Engineer: The target is the small subunit of bacterial 3-isopropylmalate dehydratase.

Target sequence: MEITGNIWKYGDHVDTDVIIPARYLNTFDPKVLAAHCMEDLDPEFASRVRPGDFLVGGWNFGCGSSREHAPLAIKACGIRVVIAAGFARIFYRNAINVGLPVLEIGKCAEEIKSCRSLRVNMATGTISDVHTARCWHARPLPGFIRDIAAAGGLIAYVKGGGLDEKNCGYSR

Starting minibinder: SLYHLNPEEWEALLQEYKRRADAAEDRQIQRVRLVIADLMEEFKDDEELKKVTLRMIDKAEKWIAEELAKAAAQ

Folding the sequences together gives this model.
Amino acid sequence: MEITGNIWKYGDHVDTDVIIPARYLNTFDPKVLAAHCMEDLDPEFASRVRPGDFLVGGWNFGCGSSREHAPLAIKACGIRVVIAAGFARIFYRNAINVGLPVLEIGKCAEEIKSCRSLRVNMATGTISDVHTARCWHARPLPGFIRDIAAAGGLIAYVKGGGLDEKNCGYSR
Amino acid sequence: SLYHLNPEEWEALLQEYKRRADAAEDRQIQRVRLVIADLMEEFKDDEELKKVTLRMIDKAEKWIAEELAKAAAQ
């Protein structure tokens, strides 16, 4: 229910080219995508990110060309949710499709960047600073969207097979 | 699903979804309707993915109905 992790902070207009460069779009291998995630914005991200961490961005997160590789690369790094002031429409849809949860919180995203670690409740949208207990509230994703994320993406959700929890890589 | 929408029916449904999204006062309802419209446009030529989109529509409409009922009760 609640998830806790450290944050990776970025500004406005984090576009799909910096999230996953076009030179890696010839594969869906999660290990390759994770190894090069954020490569053209923050070259240390892929080597330092830990499963359970969060991304915190600004306005228009995921702008640029449509590519499922971008949210897939983020998910492959073990990011549990991306929090941003706002998301580009196509990135939002693609994140849902691949099962990467996203939360919009508007201008409060800048205040959240003062934290080192967050506690996030996906069902309520409550975000708190682990160290200060300061709180923010994002409107939570609709329940059926959270169910899509739990299934591992839209196709898995509709097939009704549920995710095999042993296949953590989200490959397919 | 038992229903196969021909291309004209699919396009009519897509335009209705866009119209309802433009009319939505609730930002999250609007977001959900636009996601559906985008999927309908992208998957219009793939019969398997159209079935997935129709199931997504069913889930979305149930959620939207619940949200509108909550708003009406206030």

Analyst: All structures and binding effects discussed here are computed predictions, not measurements.

Engineer: The first step is Leu34→Asp in the binder's second helix, where the leucine only grazes target Arg89. How does that change rate?

Analyst: Neutral, most likely, so the starting sequence remains the working design. Asp34 forms a salt bridge with target Arg89, while binder Gln28 loses contact with target Pro142. Gain and loss may cancel in this setting.

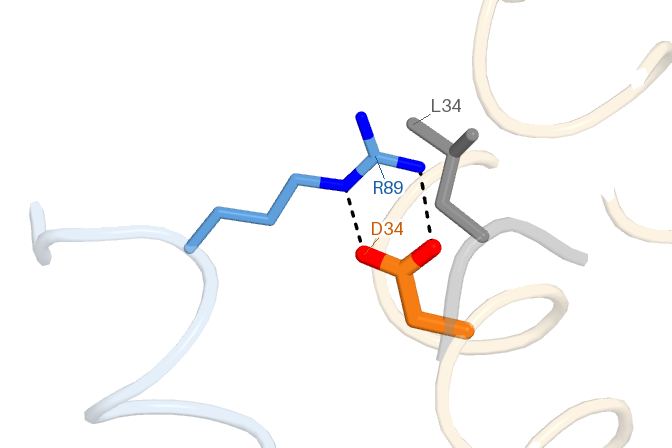
Leu34→Asp beside target Arg89, with the old side chain gray, the new one orange and target residues blue. Here and below, any dashes link polar atoms that lie close in one sampled model; the discussion ignores those that don't recur across predictions.

Engineer: Now combine Leu34→Asp with Arg55→Lys and Met56→Phe in helix 3. Arg55 has no steady partner, and Met56 rests on target Phe144 and Ile148. Would this variant be preferred?

Analyst: Yes, it is predicted to bind far better, and all three changes carry forward. Phe56 keeps those contacts and adds target Ile145 and Tyr157, while Asp34 pairs with target Arg89 and touches Arg93. The aromatic ring plausibly fills the hydrophobic patch better, but no single change can take the credit.

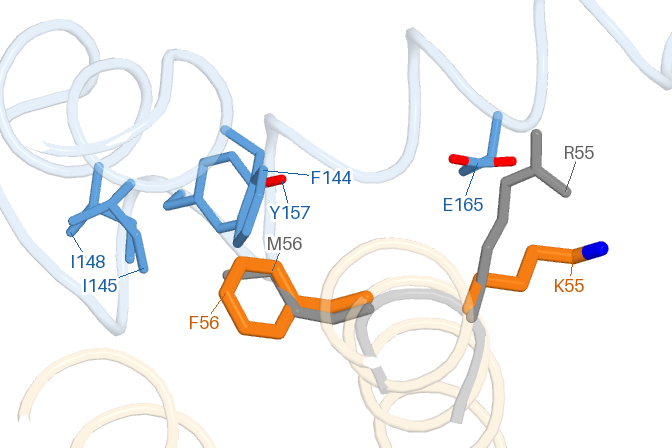
Met56→Phe and Arg55→Lys near target Phe144, Ile145, Ile148, Tyr157 and Glu165, with the old binder laid onto the new pose.

Engineer: Gln28 in helix 2 hydrogen-bonds to the backbone of target Arg139 and Pro140. In helix 3, Lys55 is unpartnered and Trp63 lies against target Pro142 and Phe144. True or false: Gln28→Trp, Lys55→Gly and Trp63→Arg together weaken binding.

Analyst: True, predicted binding is far weaker, and the variant cannot be placed reliably on the target. Lost hydrogen bonds, lost aromatic packing and a helix loosened by glycine could all contribute.

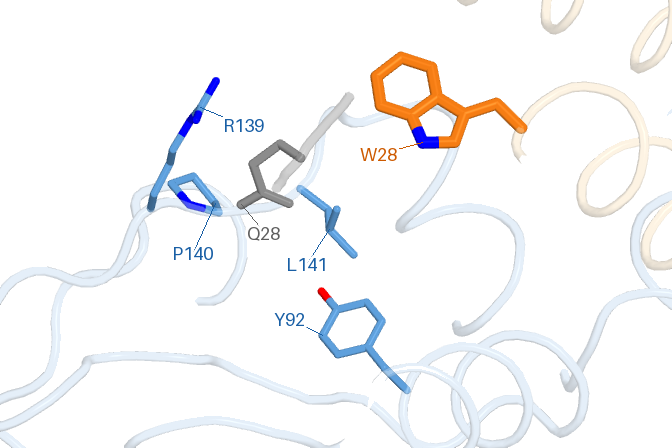
Gln28→Trp near target Tyr92, Arg139, Pro140 and Leu141, with the variant laid onto the earlier pose.

Engineer: Asp22 in helix 1 pairs with target Arg89, and Ala60 in helix 3 touches target Phe144. What are Asp22→Ile and Ala60→Leu likely to do to binding?

Analyst: Diminish it greatly, by prediction, and again no dependable bound arrangement emerges. Isoleucine cannot keep the salt bridge, and leucine may crowd target Phe144, but their effects are not separated.

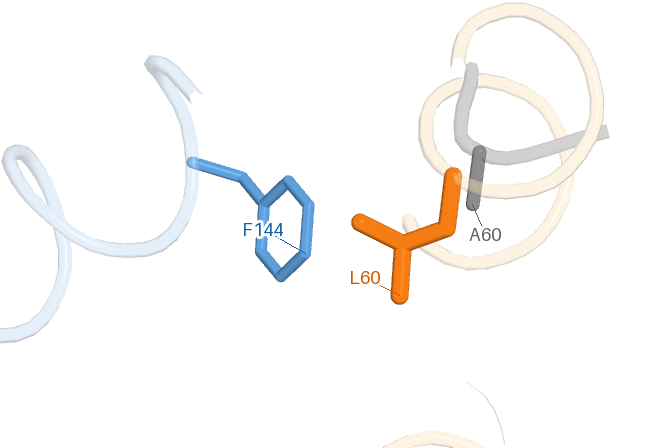
Ala60→Leu beside target Phe144.

Engineer: Leu39 in helix 2 sits against target Leu154. Is binding impaired by Leu39→Met?

Analyst: Not at all; modelled binding is enhanced, and Met39 joins the working design. It keeps target Leu154 and reaches Tyr157 and Val158, probably because its longer, flexible chain follows that hydrophobic helix better. Binder Lys59 also gains a salt bridge with target Asp164.

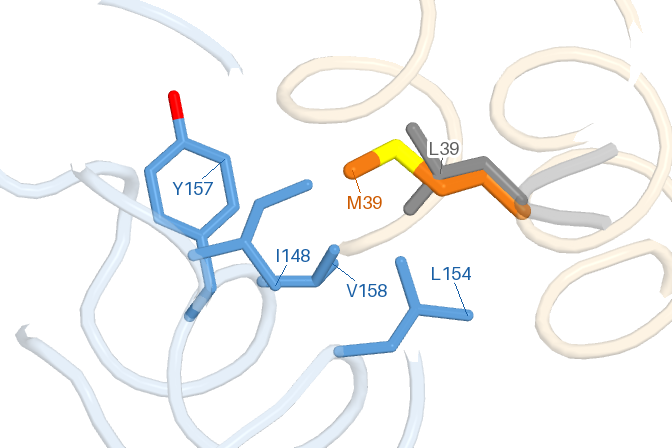
Leu39→Met among target Ile148, Leu154, Tyr157 and Val158.

Engineer: Rate Ala21→Trp, Asp22→Gln and Arg27→His together. Ala21 in helix 1 brushes target Arg89, Asp22 pairs with it, and Arg27 in helix 2 pairs with target Glu104.

Analyst: Harmful to predicted binding, most likely. Trp21 and Gln22 find no lasting partner, and His27 makes only a hydrogen bond to target Glu104. Giving up the charge pairs is a plausible cause.

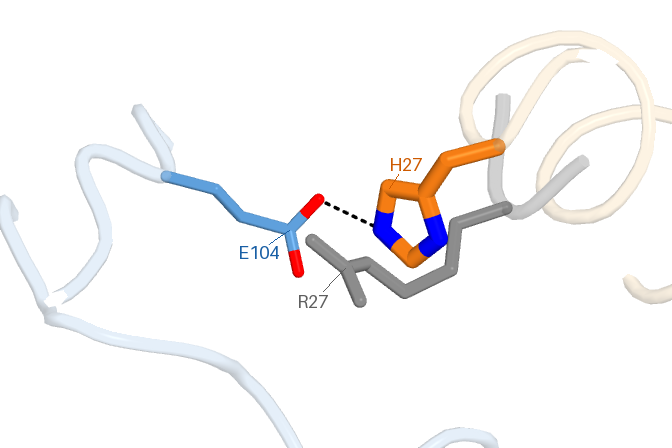
Arg27→His beside target Glu104.

Engineer: Asp34 bridges to target Arg89 and leans on Arg93. Would the Asp34→Leu variant be preferred over the working design?

Analyst: No, the working design is predicted to bind far better. Leucine touches target Arg89 without pairing with its charge, and binder Val35, Met39 and Leu49 each lose some packing. The opposite swap is neutral in the starting sequence, so the acid's value apparently depends on the rest of the interface.

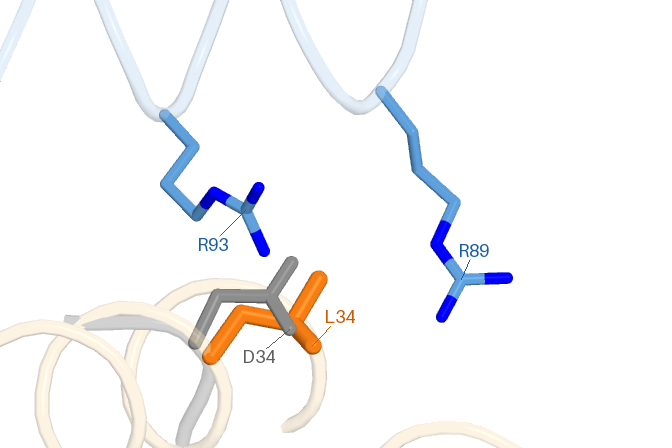
Asp34→Leu beside target Arg89 and Arg93.

Engineer: Asp26, in the loop before helix 2, forms a salt bridge with target Arg139. True or false: Asp26→Glu makes a weaker binder.

Analyst: True, computed binding is weaker. Glu26 holds no steady contact, and binder Lys59 loses its bridge to target Asp164. With the charge unchanged, the shorter aspartate seems to position its carboxylate better.

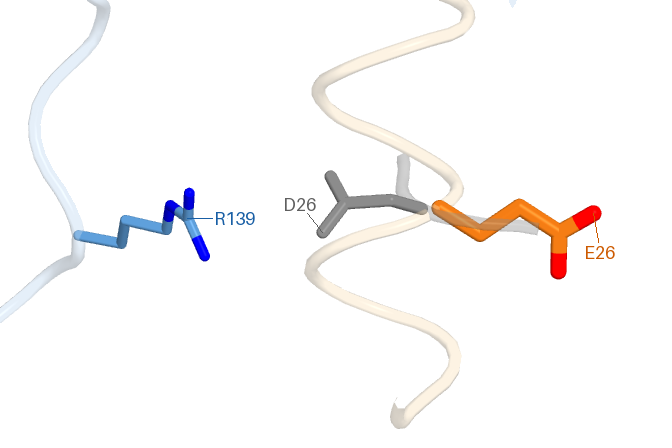
Asp26→Glu beside target Arg139.

Engineer: In helix 3, Leu49 contacts target Val158 and Lys159, and Lys55 now pairs with target Glu165. What are Leu49→Ala and Lys55→Arg likely to do to binding?

Analyst: They are expected to enhance it, and both are kept. Ala49 only skims target Val158, Arg55 hydrogen-bonds to the backbone of target Gly161, and binder Asp46 gains a salt bridge with target Lys159. The smaller alanine may make room for that pair, though neither change is isolated here.

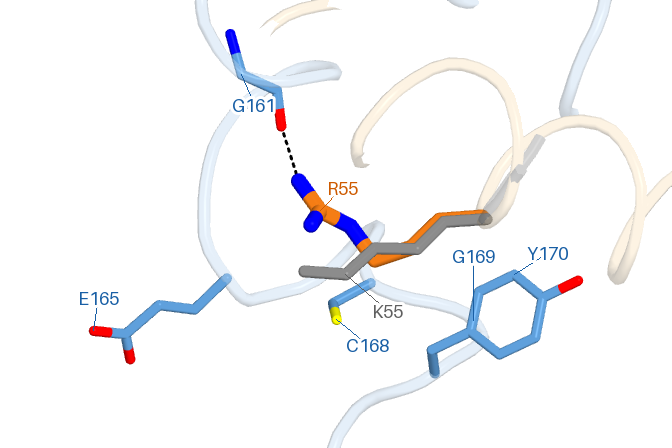
Lys55→Arg near target Gly161, Glu165 and Tyr170.

Engineer: Asp26 pairs with target Arg139. In helix 2, Arg31 meets target Tyr92 and bridges to Glu104, while Glu42 touches target Ile155. Is binding impaired by Asp26→Gln, Arg31→Lys and Glu42→Tyr?

Analyst: Yes, severely in the predictions. Lys31 preserves the arginine's contacts, but Gln26 and Tyr42 disengage, and binder Asp22 loses its bridge to target Arg89. Those losses may together explain the drop.

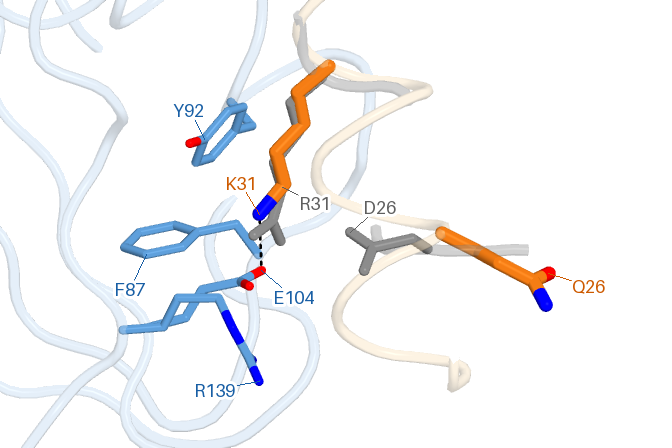
Arg31→Lys and Asp26→Gln near target Phe87, Tyr92, Glu104 and Arg139.

Engineer: Rate Arg31→Leu alone, replacing that same arginine beside target Tyr92 and Glu104.

Analyst: Beneficial to predicted binding, most likely, and it enters the working design. The salt bridge goes, but Leu31 nestles among target Tyr92, Arg93, Ile96 and Leu141. This largely nonpolar spot seems to suit a hydrocarbon side chain better than a charged one.

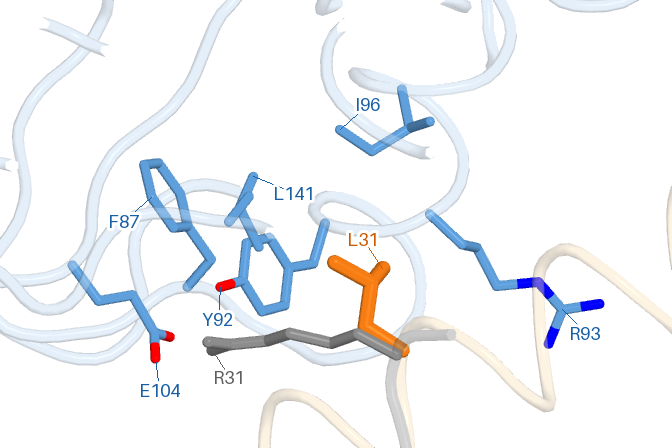
Arg31→Leu among target Tyr92, Arg93, Ile96, Glu104 and Leu141.

Engineer: Gln28 hydrogen-bonds to target Arg139 and Pro140, Asp34 now bridges target Arg89 and Arg93, and Phe56 contacts target Phe144, Ile148 and Tyr157. Would a variant with Gln28→Asp, Asp34→Gln and Phe56→Ile be preferred?

Analyst: No, the working design has better computed binding. Asp28 pairs with target Arg139 but gives up the backbone bonds, and binder Asp26 loses its own bridge to that arginine. Gln34 forms no salt bridges, and Ile56 misses target Ile148. Any of these could matter.

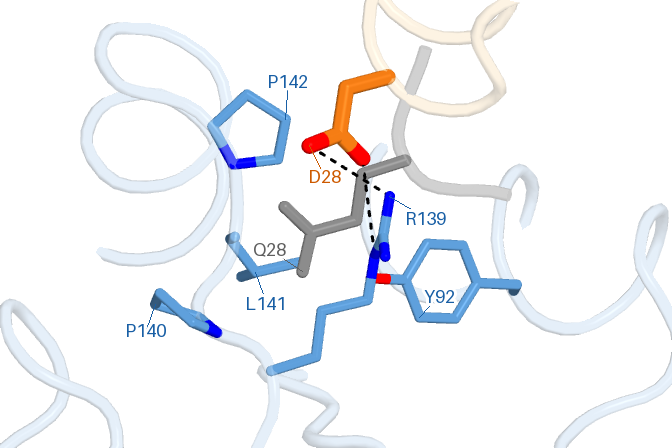
Gln28→Asp near target Arg139, Pro140, Leu141 and Pro142.

Engineer: Val35 in helix 2 touches target Ile96 and Ile145, and Lys59 in helix 3 lies on target Phe144. True or false: Val35→Tyr with Lys59→Leu weakens binding.

Analyst: True, it becomes far weaker in the model. Leu59 still touches target Phe144, and Tyr35 even adds a hydrogen bond to target Asn97. However, binder Asp38 loses its bond to that asparagine, and binder Leu31 parts from target Ile96. The bulky ring may displace its neighbours, though Leu59 could share the blame.

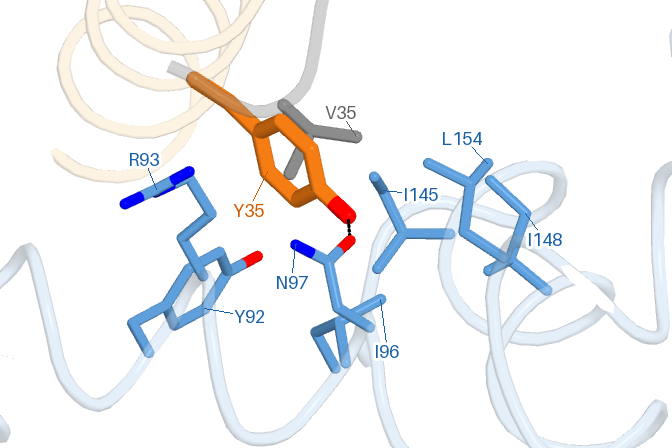
Val35→Tyr among target Arg93, Ile96, Asn97 and Ile145.

Engineer: Leu31 contacts target Tyr92, Arg93, Ile96 and Leu141. What's Leu31→Ile likely to do to binding?

Analyst: Likely nothing, by prediction, so leucine stays. Ile31 retains only target Tyr92, and binder Asp34 loses its bridge to target Arg93. The contacts don't explain the tie; nonpolar character may count for more than exact shape.

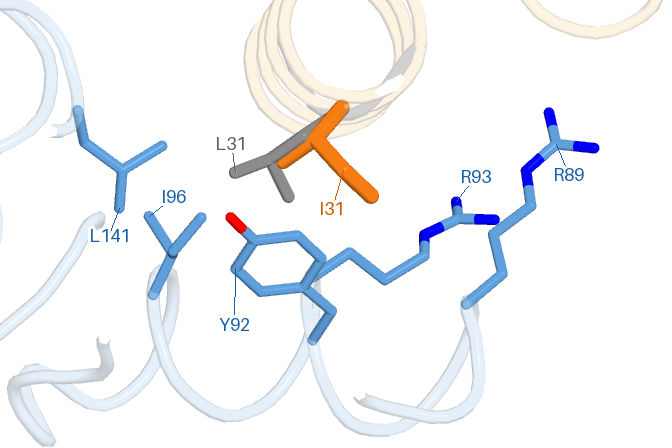
Leu31→Ile near target Tyr92, Arg93, Ile96 and Leu141.

Engineer: Arg55 now only brushes target Gly161. Is binding impaired by Arg55→Ala?

Analyst: No, predicted binding is preserved, and the working design keeps arginine. Alanine makes no persistent contact, suggesting that this side chain contributes little.

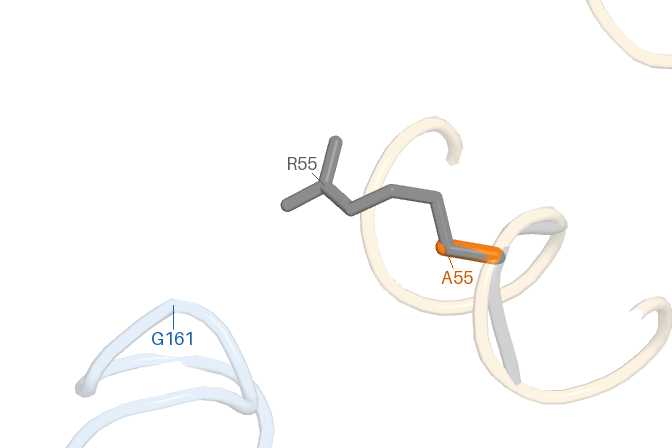
Arg55→Ala near target Gly161.

Engineer: Arg27 pairs with target Glu104 and hydrogen-bonds to the backbone of target Phe87. How does Arg27→Lys rate?

Analyst: Most likely neutral for modelled binding, so arginine remains. Lysine keeps both interactions and adds packing against target Tyr92 and Glu104. Either long, positive side chain appears to serve.

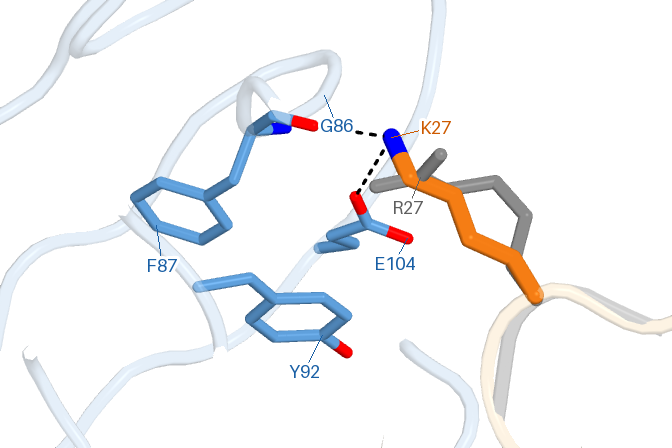
Arg27→Lys near target Phe87, Tyr92 and Glu104.

Engineer: Ala21 grazes target Arg89, Asp22 pairs with it, and Asp26 pairs with target Arg139. Would Ala21→Ser, Asp22→Ile and Asp26→Asn together be preferred?

Analyst: No, the working design is expected to bind better. Ser21 hydrogen-bonds to target Arg89, but Ile22 and Asn26 scarcely reach their arginines, and binder Asp34 loses its bridge to target Arg93. The new bond probably cannot repay the lost charge pairing.

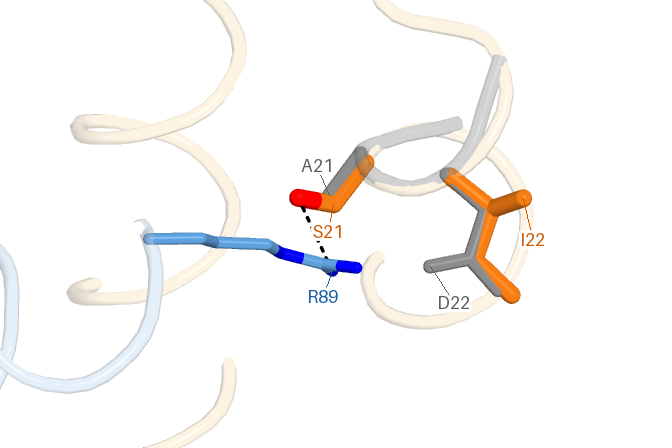
Ala21→Ser and Asp22→Ile beside target Arg89.

Engineer: Which design ranks best overall?

Analyst: The one carrying Arg31→Leu, Leu34→Asp, Leu39→Met, Leu49→Ala and Met56→Phe, with position 55 back at arginine. It is predicted to bind far better than the start, with a confidently modelled interface.

Final sequence: SLYHLNPEEWEALLQEYKRRADAAEDRQIQLVRDVIADMMEEFKDDEEAKKVTLRFIDKAEKWIAEELAKAAAQ

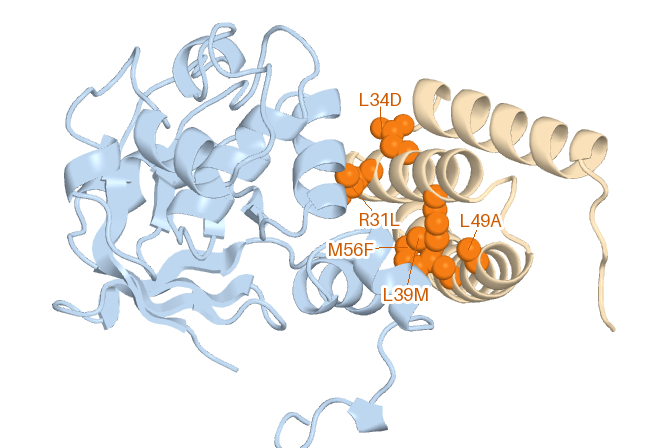
The final complex, with the target pale blue, the binder pale orange and side chains that differ from the start as orange spheres.

Engineer: What does this target want from a binder?

Analyst: The predictions favor a hydrophobic core bordered by matched charges. In the core, they favor leucine or isoleucine at binder position 31 against target Tyr92, compact Val35 against target Ile96 and Ile145, and flexible Met39 along target Leu154, Tyr157 and Val158. The best design also sets aromatic Phe56 and Trp63 around target Phe144, although neither is varied alone.

At the edges, they favor acids at binder positions 22 and 34 for target Arg89, with the latter also reaching Arg93, and a short aspartate at 26 for target Arg139. Arginine or lysine at binder position 27 suits target Glu104, and binder Gln28 supplies hydrogen bonds to the target's loop backbone. Binder position 49 can be small, and 55 tolerates alanine.

They argue against removing those acids or lengthening binder Asp26. On the less certain evidence of combined changes, they also discourage bulky residues at binder positions 28, 35 and 60, and a charged replacement for Trp63.